# Designing a minibinder for a bacterial transposase

The target is a bacterial protein of the IS3/IS911 transposase family, possibly a single domain of it. Its site is mostly helical, with greasy leucines, isoleucines and valines bordered by charged side chains.

Target sequence: MAKKLSTEEKMAIILEGLRREKSVSQICREHGISQAQYYKWRDRFLEGAKEGLENGKKSRVKQLEEKIEELQKVIGKQTIVIETLKKTVVHPGNGK

The binder has 85 residues in three helices.

Starting design: NILRAFRASLLEIVDPEDDIGTAFIQVAILREFADEAYQQARHLEEHGASPETIEFVRETADILDRIADRVIDRIERKLRERASQ

Backbone model:
């Protein structure tokens, strides 16, 4: 066994990936873990955090999602014409 | 101007969050949507969209990324405090 797995160390490693200054591949190499292990830790941590949310904590995640959804609508308006042209290239089964 | 208002609203939501788990979720959301916005901007550029449209979408992605960075800085500070006792 090459690596101790404290919760704080795992969180710091996940955060390195979210900062995006190094590739996940480089982070994993430096810490002696596999990419599969990194993604499993990240996904498990995020899922656990979501499951642990109570009504009060959920409201700030929900508020963030709602604000980003509003922003996505603004982006959609700016890109409507381009999205139409884009659909002729690729998209099967988009709503019709 | 509209993007400045969105930035302010996002900060009002993320800045008071003191639960590390919730803050990680917020970062993941911000990064995911920033990635989508950067990819959209790249696609728009490749297809000859107006510079104004490309810049709007790119600036949106930058805002989301910078807010994610801000939350990450806060999480890192909390983690260092735990490590130092």
């Amino acid at each position: 066994m090459a690596k101790k797995l404290s919760t704080e160390e795992k969180m710091a490693i996940i955060l390195e990936g979210l900062r995006r200054e190094k590739s996940v591949s480089q982070i994993c190499r430096e810490h002696g873990i596999s990419q599969a292990q990194y993604y499993k830790w990240r996904d498990r941590f995020l899922e656990g955090a979501k499951e642990g949310l109570e009504n009060g904590k959920k409201s700030r995640v929900k508020q963030l999602e709602e604000k980003i959804e509003e922003l996505q609508k603004v982006i959609g308006k700016q890109t409507i014409v381009i999205e139409t042209l884009k659909k002729t290239v690729v998209h099967p089964g988009n709503g019709k | 101007n509209i993007l400045r208002a969105f930035r302010a609203s996002l900060l009002e939501i993320v800045d008071p969050e003191d639960d590390i788990g919730t803050a990680f979720i917020q970062v993941a959301i911000l990064r995911e949507f920033a990635d989508e916005a950067y990819q959209q901007a790249r696609h728009l550029e490749e297809h000859g969209a107006s510079p104004e449209t490309i810049e709007f979408v790119r600036e949106t992605a930058d805002i989301l990324d910078r807010i994610a960075d801000r939350v990450i800085d806060r999480i890192e500070r909390k983690l260092r405090e735990r490590a130092s006792q």

Every structure and outcome here is computed, and nothing about binding was measured. Each round tests one or more swaps against the baseline, the best design so far. Residues belong to the binder unless marked as the target's.

## Round 1: Ala49Gly

Does this loop position need a side chain?

Result: The predicted effect is neutral, and the baseline stands. Ala49 rests against target Ile82, while glycine makes no lasting contact. That small touch seems dispensable.

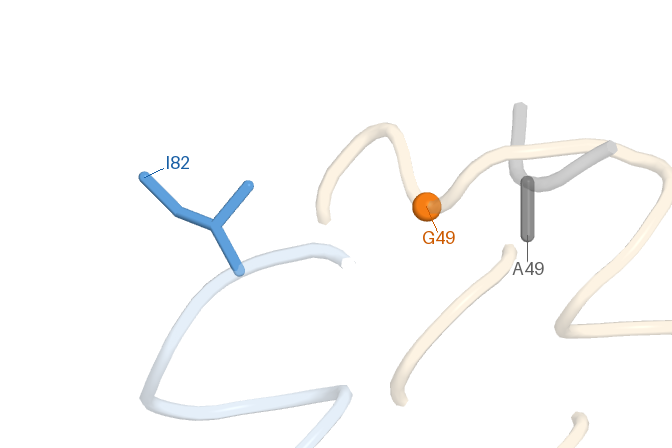
Ala49Gly beside target Ile82, with the old side chain in gray, the new in orange and target residues in blue. Here and below, any dashes link polar atoms that lie close in one sampled model; the text counts only contacts that most of the models share.

## Round 2: Val27Lys

What happens when this helix 2 valine becomes lysine?

Result: The design underperforms badly in silico and is dropped. Val27 sits against target Leu18, but with lysine the binder cannot be placed reliably. A long, charged side chain probably suits this greasy spot poorly.

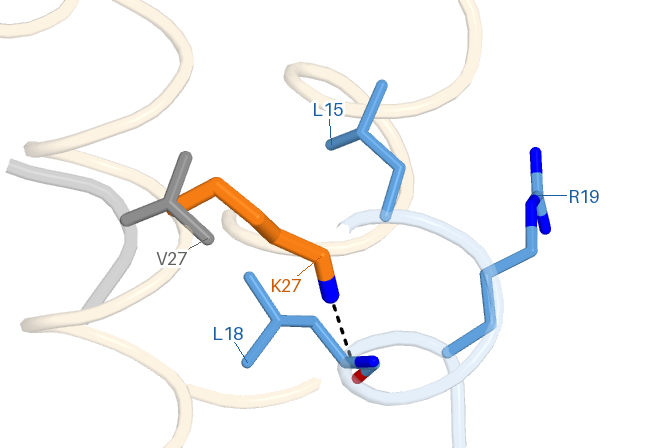
Val27Lys with target Leu15, Leu18 and Arg19.

## Round 3: Leu3Phe + Glu17Tyr + Glu76Leu

How does the binder fare with two glutamates replaced and a ring added to helix 1?

Result: These swaps are expected to reduce affinity sharply and are discarded. No dependable binding arrangement emerges. In the baseline, Leu3 has no regular target partner, loop residue Glu17 pairs with target Arg60, and Glu76 on helix 3 meets target Leu15 and Arg19. Losing the arginine salt bridges could be responsible, though no swap is tested alone.

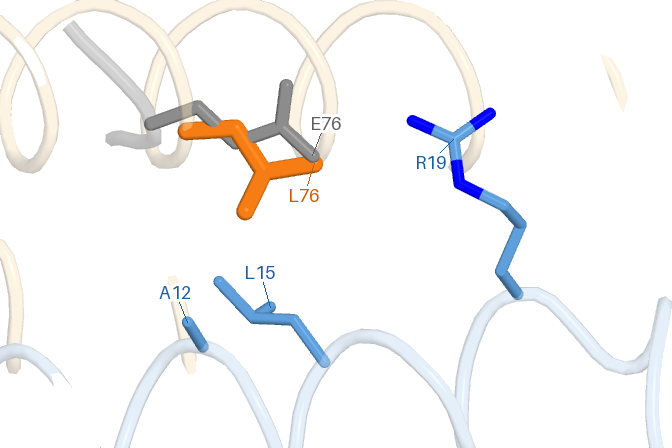
Glu76Leu with target Ala12, Leu15 and Arg19.

## Round 4: Ile20Tyr

How does an aromatic ring do near the start of helix 2?

Result: The modelled interface deteriorates, so Ile20 stays. Both side chains lie against target Met11, and the contacts do not explain the difference.

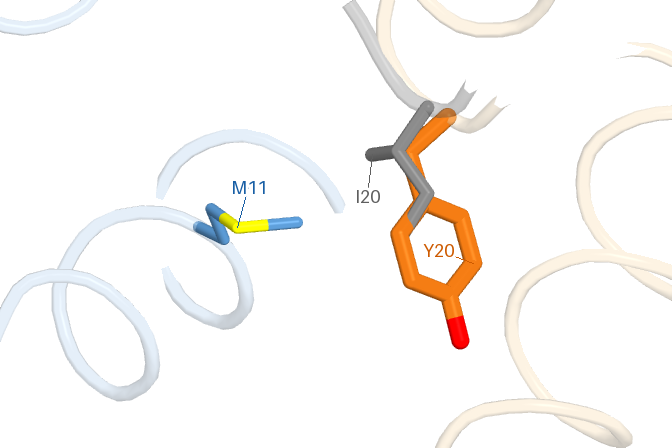
Ile20Tyr beside target Met11.

## Round 5: Gln26Tyr

What about tyrosine further along helix 2?

Result: The swap is expected to enhance affinity and enters the baseline. Gln26 touches target Leu64, whereas tyrosine covers target Val61 as well. Its broad ring plausibly shields this hydrophobic patch better than an amide can. Glu12 and Ile13 also gain backbone hydrogen bonds with target Arg60.

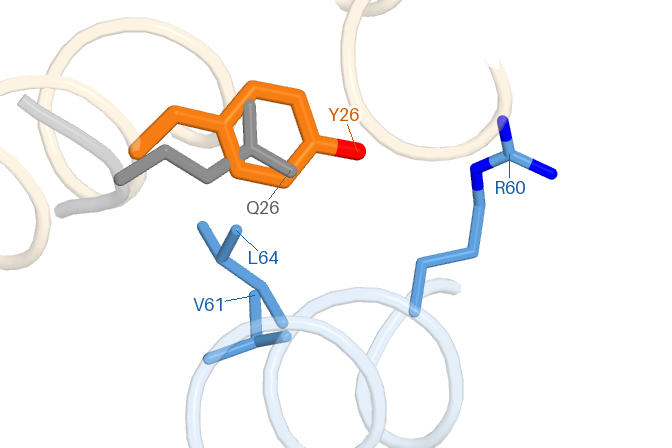
Gln26Tyr with target Arg60, Val61 and Leu64.

## Round 6: Phe6Val + Arg31Tyr + Gln40Asn

What comes of shrinking two side chains and trading arginine for tyrosine?

Result: The predicted effect is strongly negative, and the baseline holds. On helix 1, Val6 keeps target Leu71 but loses target Lys67. On helix 2, Tyr31 lies against target Leu18 and Arg20 and forms a backbone hydrogen bond with the latter, but gives up arginine's bonds to the backbone of target Leu18 and Arg19. Asn40 loses a faint touch on target Ile75 and Thr79. The cost cannot be assigned to one swap.

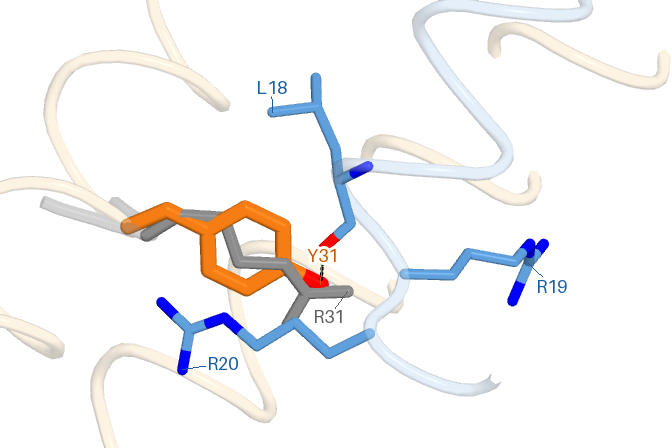
Arg31Tyr with target Leu18, Arg19 and Arg20.

## Round 7: Tyr26His + Ile29Ala + Glu36Lys

How does helix 2 respond to two smaller residues and a charge reversal?

Result: This variant underperforms in silico and is set aside. His26 keeps target Leu64 but loses target Val61. Ile29 lies against target Leu64 and Glu65, while alanine only grazes the leucine. Position 36 brushes target Gln72 with either charge, so thinner hydrophobic packing is the likelier cause.

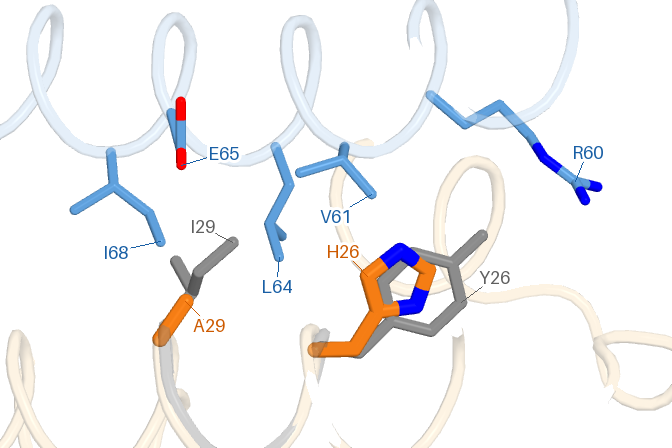
Tyr26His + Ile29Ala with target Arg60, Val61, Leu64, Glu65 and Ile68.

## Round 8: Phe24Ile + Ala37Asp + Leu44Ala

What if helix 2 sheds bulk and gains an acid?

Result: The combination is expected to reduce affinity and is not kept. Phe24 nestles among target Met11, Ile14, Leu15, Leu18 and Phe45, of which isoleucine retains only Leu15 and Phe45. Ala44 loses leucine's contact with target Thr79. Asp37 adds a hydrogen bond to target Gln72, apparently too little to offset the lost packing.

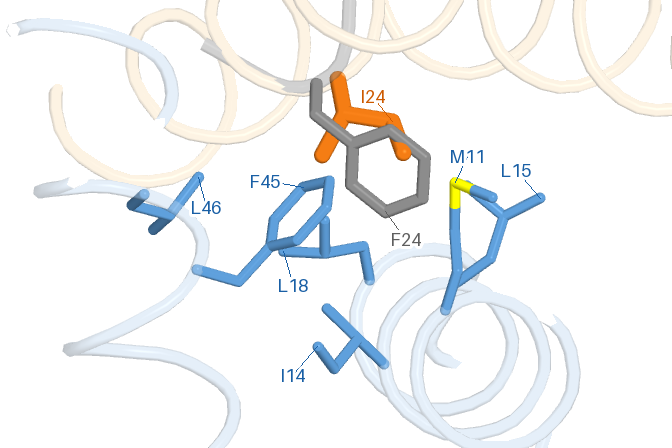
Phe24Ile with target Met11, Ile14, Leu15, Leu18, Phe45 and Leu46.

## Round 9: Ala37Phe

What does a large hydrophobic residue do at position 37?

Result: The modelled interface improves, and Phe37 joins the baseline. Alanine has no regular partner, but the ring reaches target Ile68, Gln72 and Ile75. It probably buries greasy surface that a methyl group leaves uncovered.

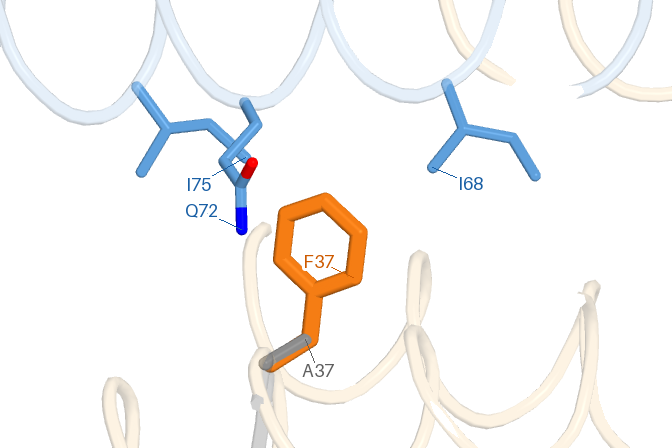
Ala37Phe with target Ile68, Gln72 and Ile75.

## Round 10: Ile2Arg + Gly21Ala + Ala41Val

How do an arginine on helix 1 and two slightly larger residues on helix 2 fare?

Result: The design outperforms the baseline in silico, and all three swaps carry forward. Ala21 settles against target Ala49, which glycine only skims, and alanine generally favors helices. Arg2 newly grazes target Leu71 and Val74, while position 41 stays off the interface. Leu10 also gains target Leu64 and Ile68, though some other helix 1 contacts fade. The credit belongs to the set.

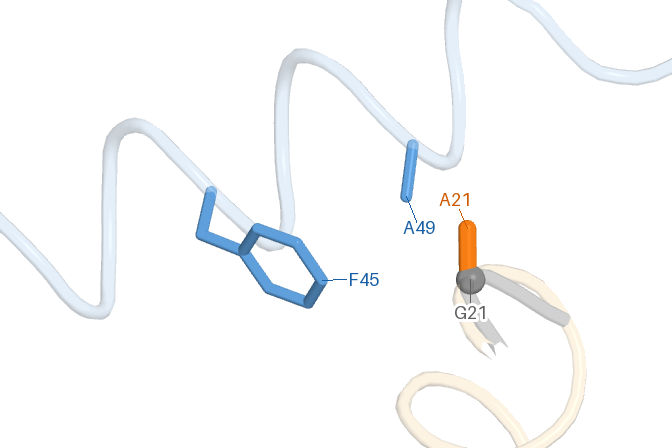
Gly21Ala with target Phe45 and Ala49.

## Round 11: Tyr26Glu + Leu30Arg + Phe56Ala

What follows from two new charges on helix 2 and an alanine on helix 3?

Result: The modelled interface deteriorates severely, leaving the baseline in place. Glu26 trades target Val61 for target Arg60. Arg30 presses on target Leu64, which leucine only brushes. Ala56 loses the ring's contacts with target Leu71 and Ile75. Both stripping cover from greasy surface and placing charge beside it could contribute.

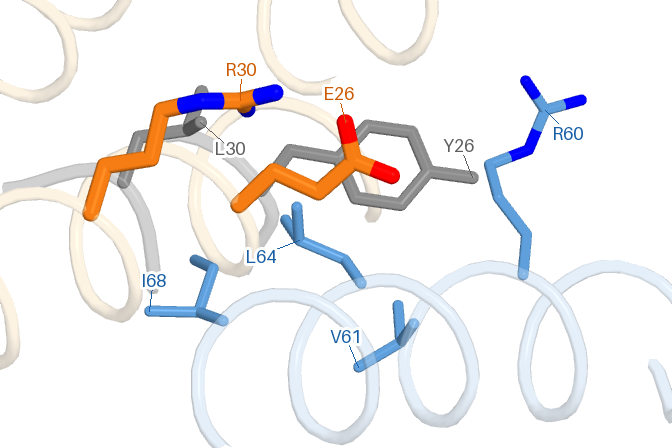
Tyr26Glu + Leu30Arg with target Arg60, Val61, Leu64 and Ile68.

## Round 12: Tyr26Glu

What does this glutamate do alone?

Result: The predicted effect is negative, so Tyr26 remains. Glutamate forms a salt bridge with target Arg60 and keeps target Leu64, but loses target Val61. The ring's packing seems worth more than the charge pair. This setback is smaller than in round 11, suggesting that the other swaps there add harm.

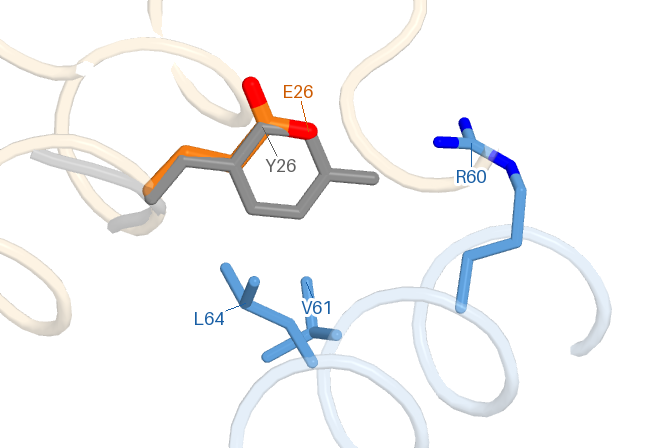
Tyr26Glu with target Arg60, Val61 and Leu64.

## Round 13: Gln40Asn

Does shortening this amide matter on its own?

Result: Predicted affinity is essentially unchanged, and the baseline keeps Gln40. Glutamine now hydrogen-bonds to target Thr79, while asparagine merely skims target Ile75. The bond appears to count for little. This hints that round 6 owes its outcome to the other swaps, although the baseline has since changed.

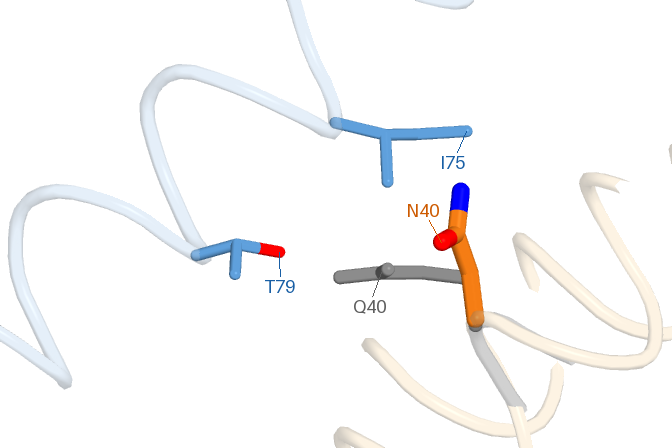
Gln40Asn with target Ile75 and Thr79.

## Round 14: Thr22Phe + Thr60Lys + Asp73Trp

What happens with larger side chains on helices 2 and 3?

Result: The predicted effect is heavily negative, and the swaps are rejected. Thr22 touches target Leu53, and phenylalanine extends to target Lys57, Arg60 and Val61 too. Lys60 adds target Ile75 to threonine's contact with target Leu71. Trp73 loses the salt bridge to target Arg19 and finds no replacement. That loss, or lysine's charge beside greasy residues, may outweigh the extra packing.

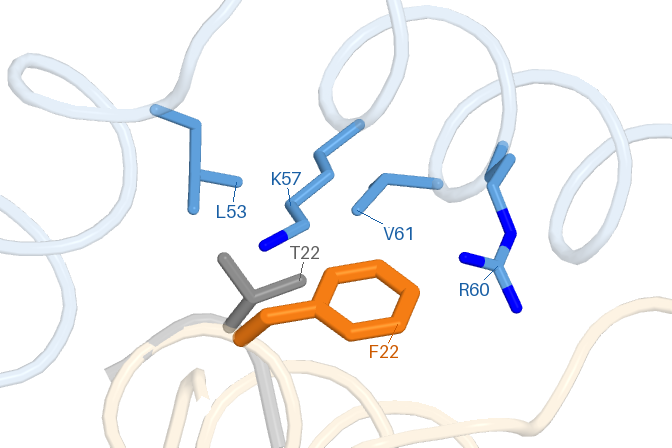
Thr22Phe with target Leu53, Lys57, Arg60 and Val61.

## Round 15: Ile29Tyr

How does tyrosine do one helical turn beyond Tyr26?

Result: It is expected to reduce affinity greatly, so Ile29 is retained. Tyrosine touches target Val61 and hydrogen-bonds to target Glu65, but abandons isoleucine's contact with target Leu64. Leu10 also loses target Leu64 and Ile68. The ring may be too bulky to let the helices seat closely.

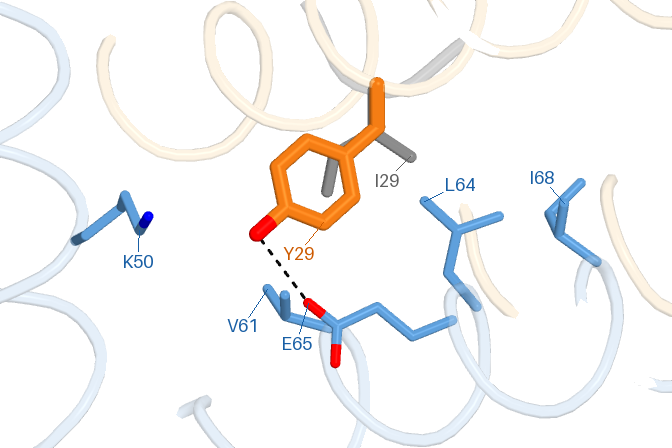
Ile29Tyr with target Lys50, Val61, Leu64, Glu65 and Ile68.

## Round 16: Leu64Val

Does one carbon matter at the binder's own Leu64, on helix 3?

Result: Valine underperforms in silico and is not adopted. Leucine reaches target Ile68, while valine makes no lasting target contact, probably because it is too short.

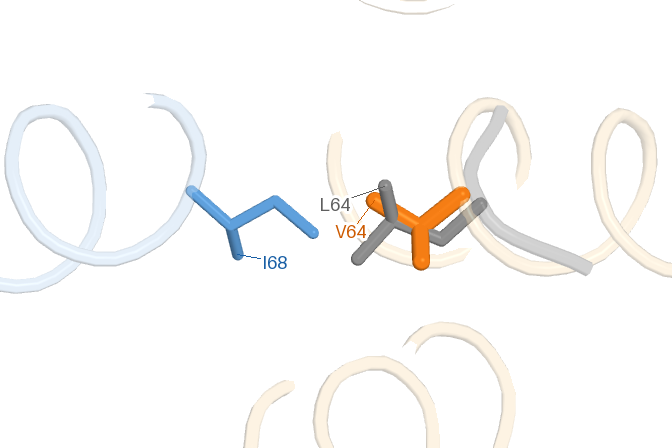
Leu64Val beside target Ile68.

## Round 17: Phe37Leu

How does leucine compare with phenylalanine at position 37?

Result: The modelled interface deteriorates, and Phe37 stays. Leucine keeps target Ile75 but loses target Ile68 and Gln72. Hydrophobicity alone seems insufficient without the ring's reach.

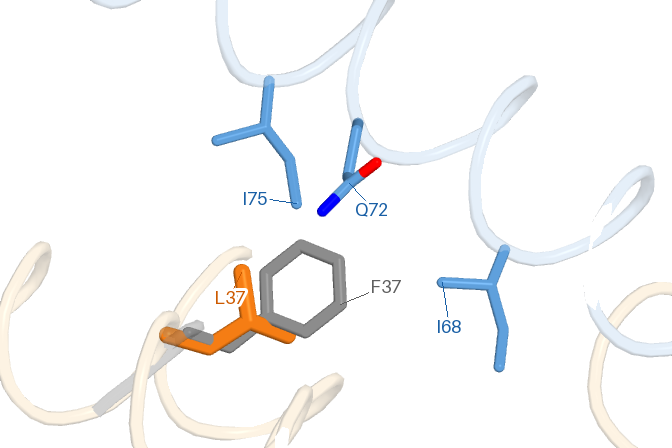
Phe37Leu with target Ile68, Gln72 and Ile75.

## What this target wants from a binder

The best design comes from round 10 and carries Ile2Arg + Gly21Ala + Gln26Tyr + Ala37Phe + Ala41Val. It far outperforms the starting design in silico, and its interface is predicted with confidence.

Final design: NRLRAFRASLLEIVDPEDDIATAFIYVAILREFADEFYQQVRHLEEHGASPETIEFVRETADILDRIADRVIDRIERKLRERASQ

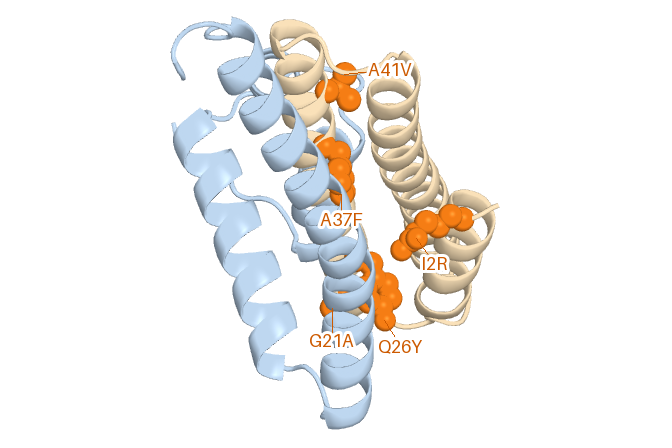
The final complex, with the target in pale blue, the binder in pale orange and side chains that differ from the start as orange spheres.

The predictions favor well-fitted hydrophobic packing, led by helix 2. Single swaps support tyrosine at 26 over target Val61 and Leu64, and phenylalanine at 37 across target Ile68, Gln72 and Ile75. They also support keeping Val27 against target Leu18, Ile29 against target Leu64, and the binder's Leu64 against target Ile68.

Evidence from combined swaps is less certain. It favors keeping Phe24 in the pocket around target Leu15 and Phe45, and Phe6 and Phe56 on target Leu71. It also favors Arg31 bonded to the target's backbone, and the acids Asp73 and Glu76 facing target Arg19. Positions 40 and 49 tolerate the shorter residues tried.

The predictions argue against lysine at 27, glutamate at 26, tyrosine at 20 or 29, and smaller side chains at 37 or 64. Above all, they discourage giving up snug hydrophobic contact for a new hydrogen bond or salt bridge.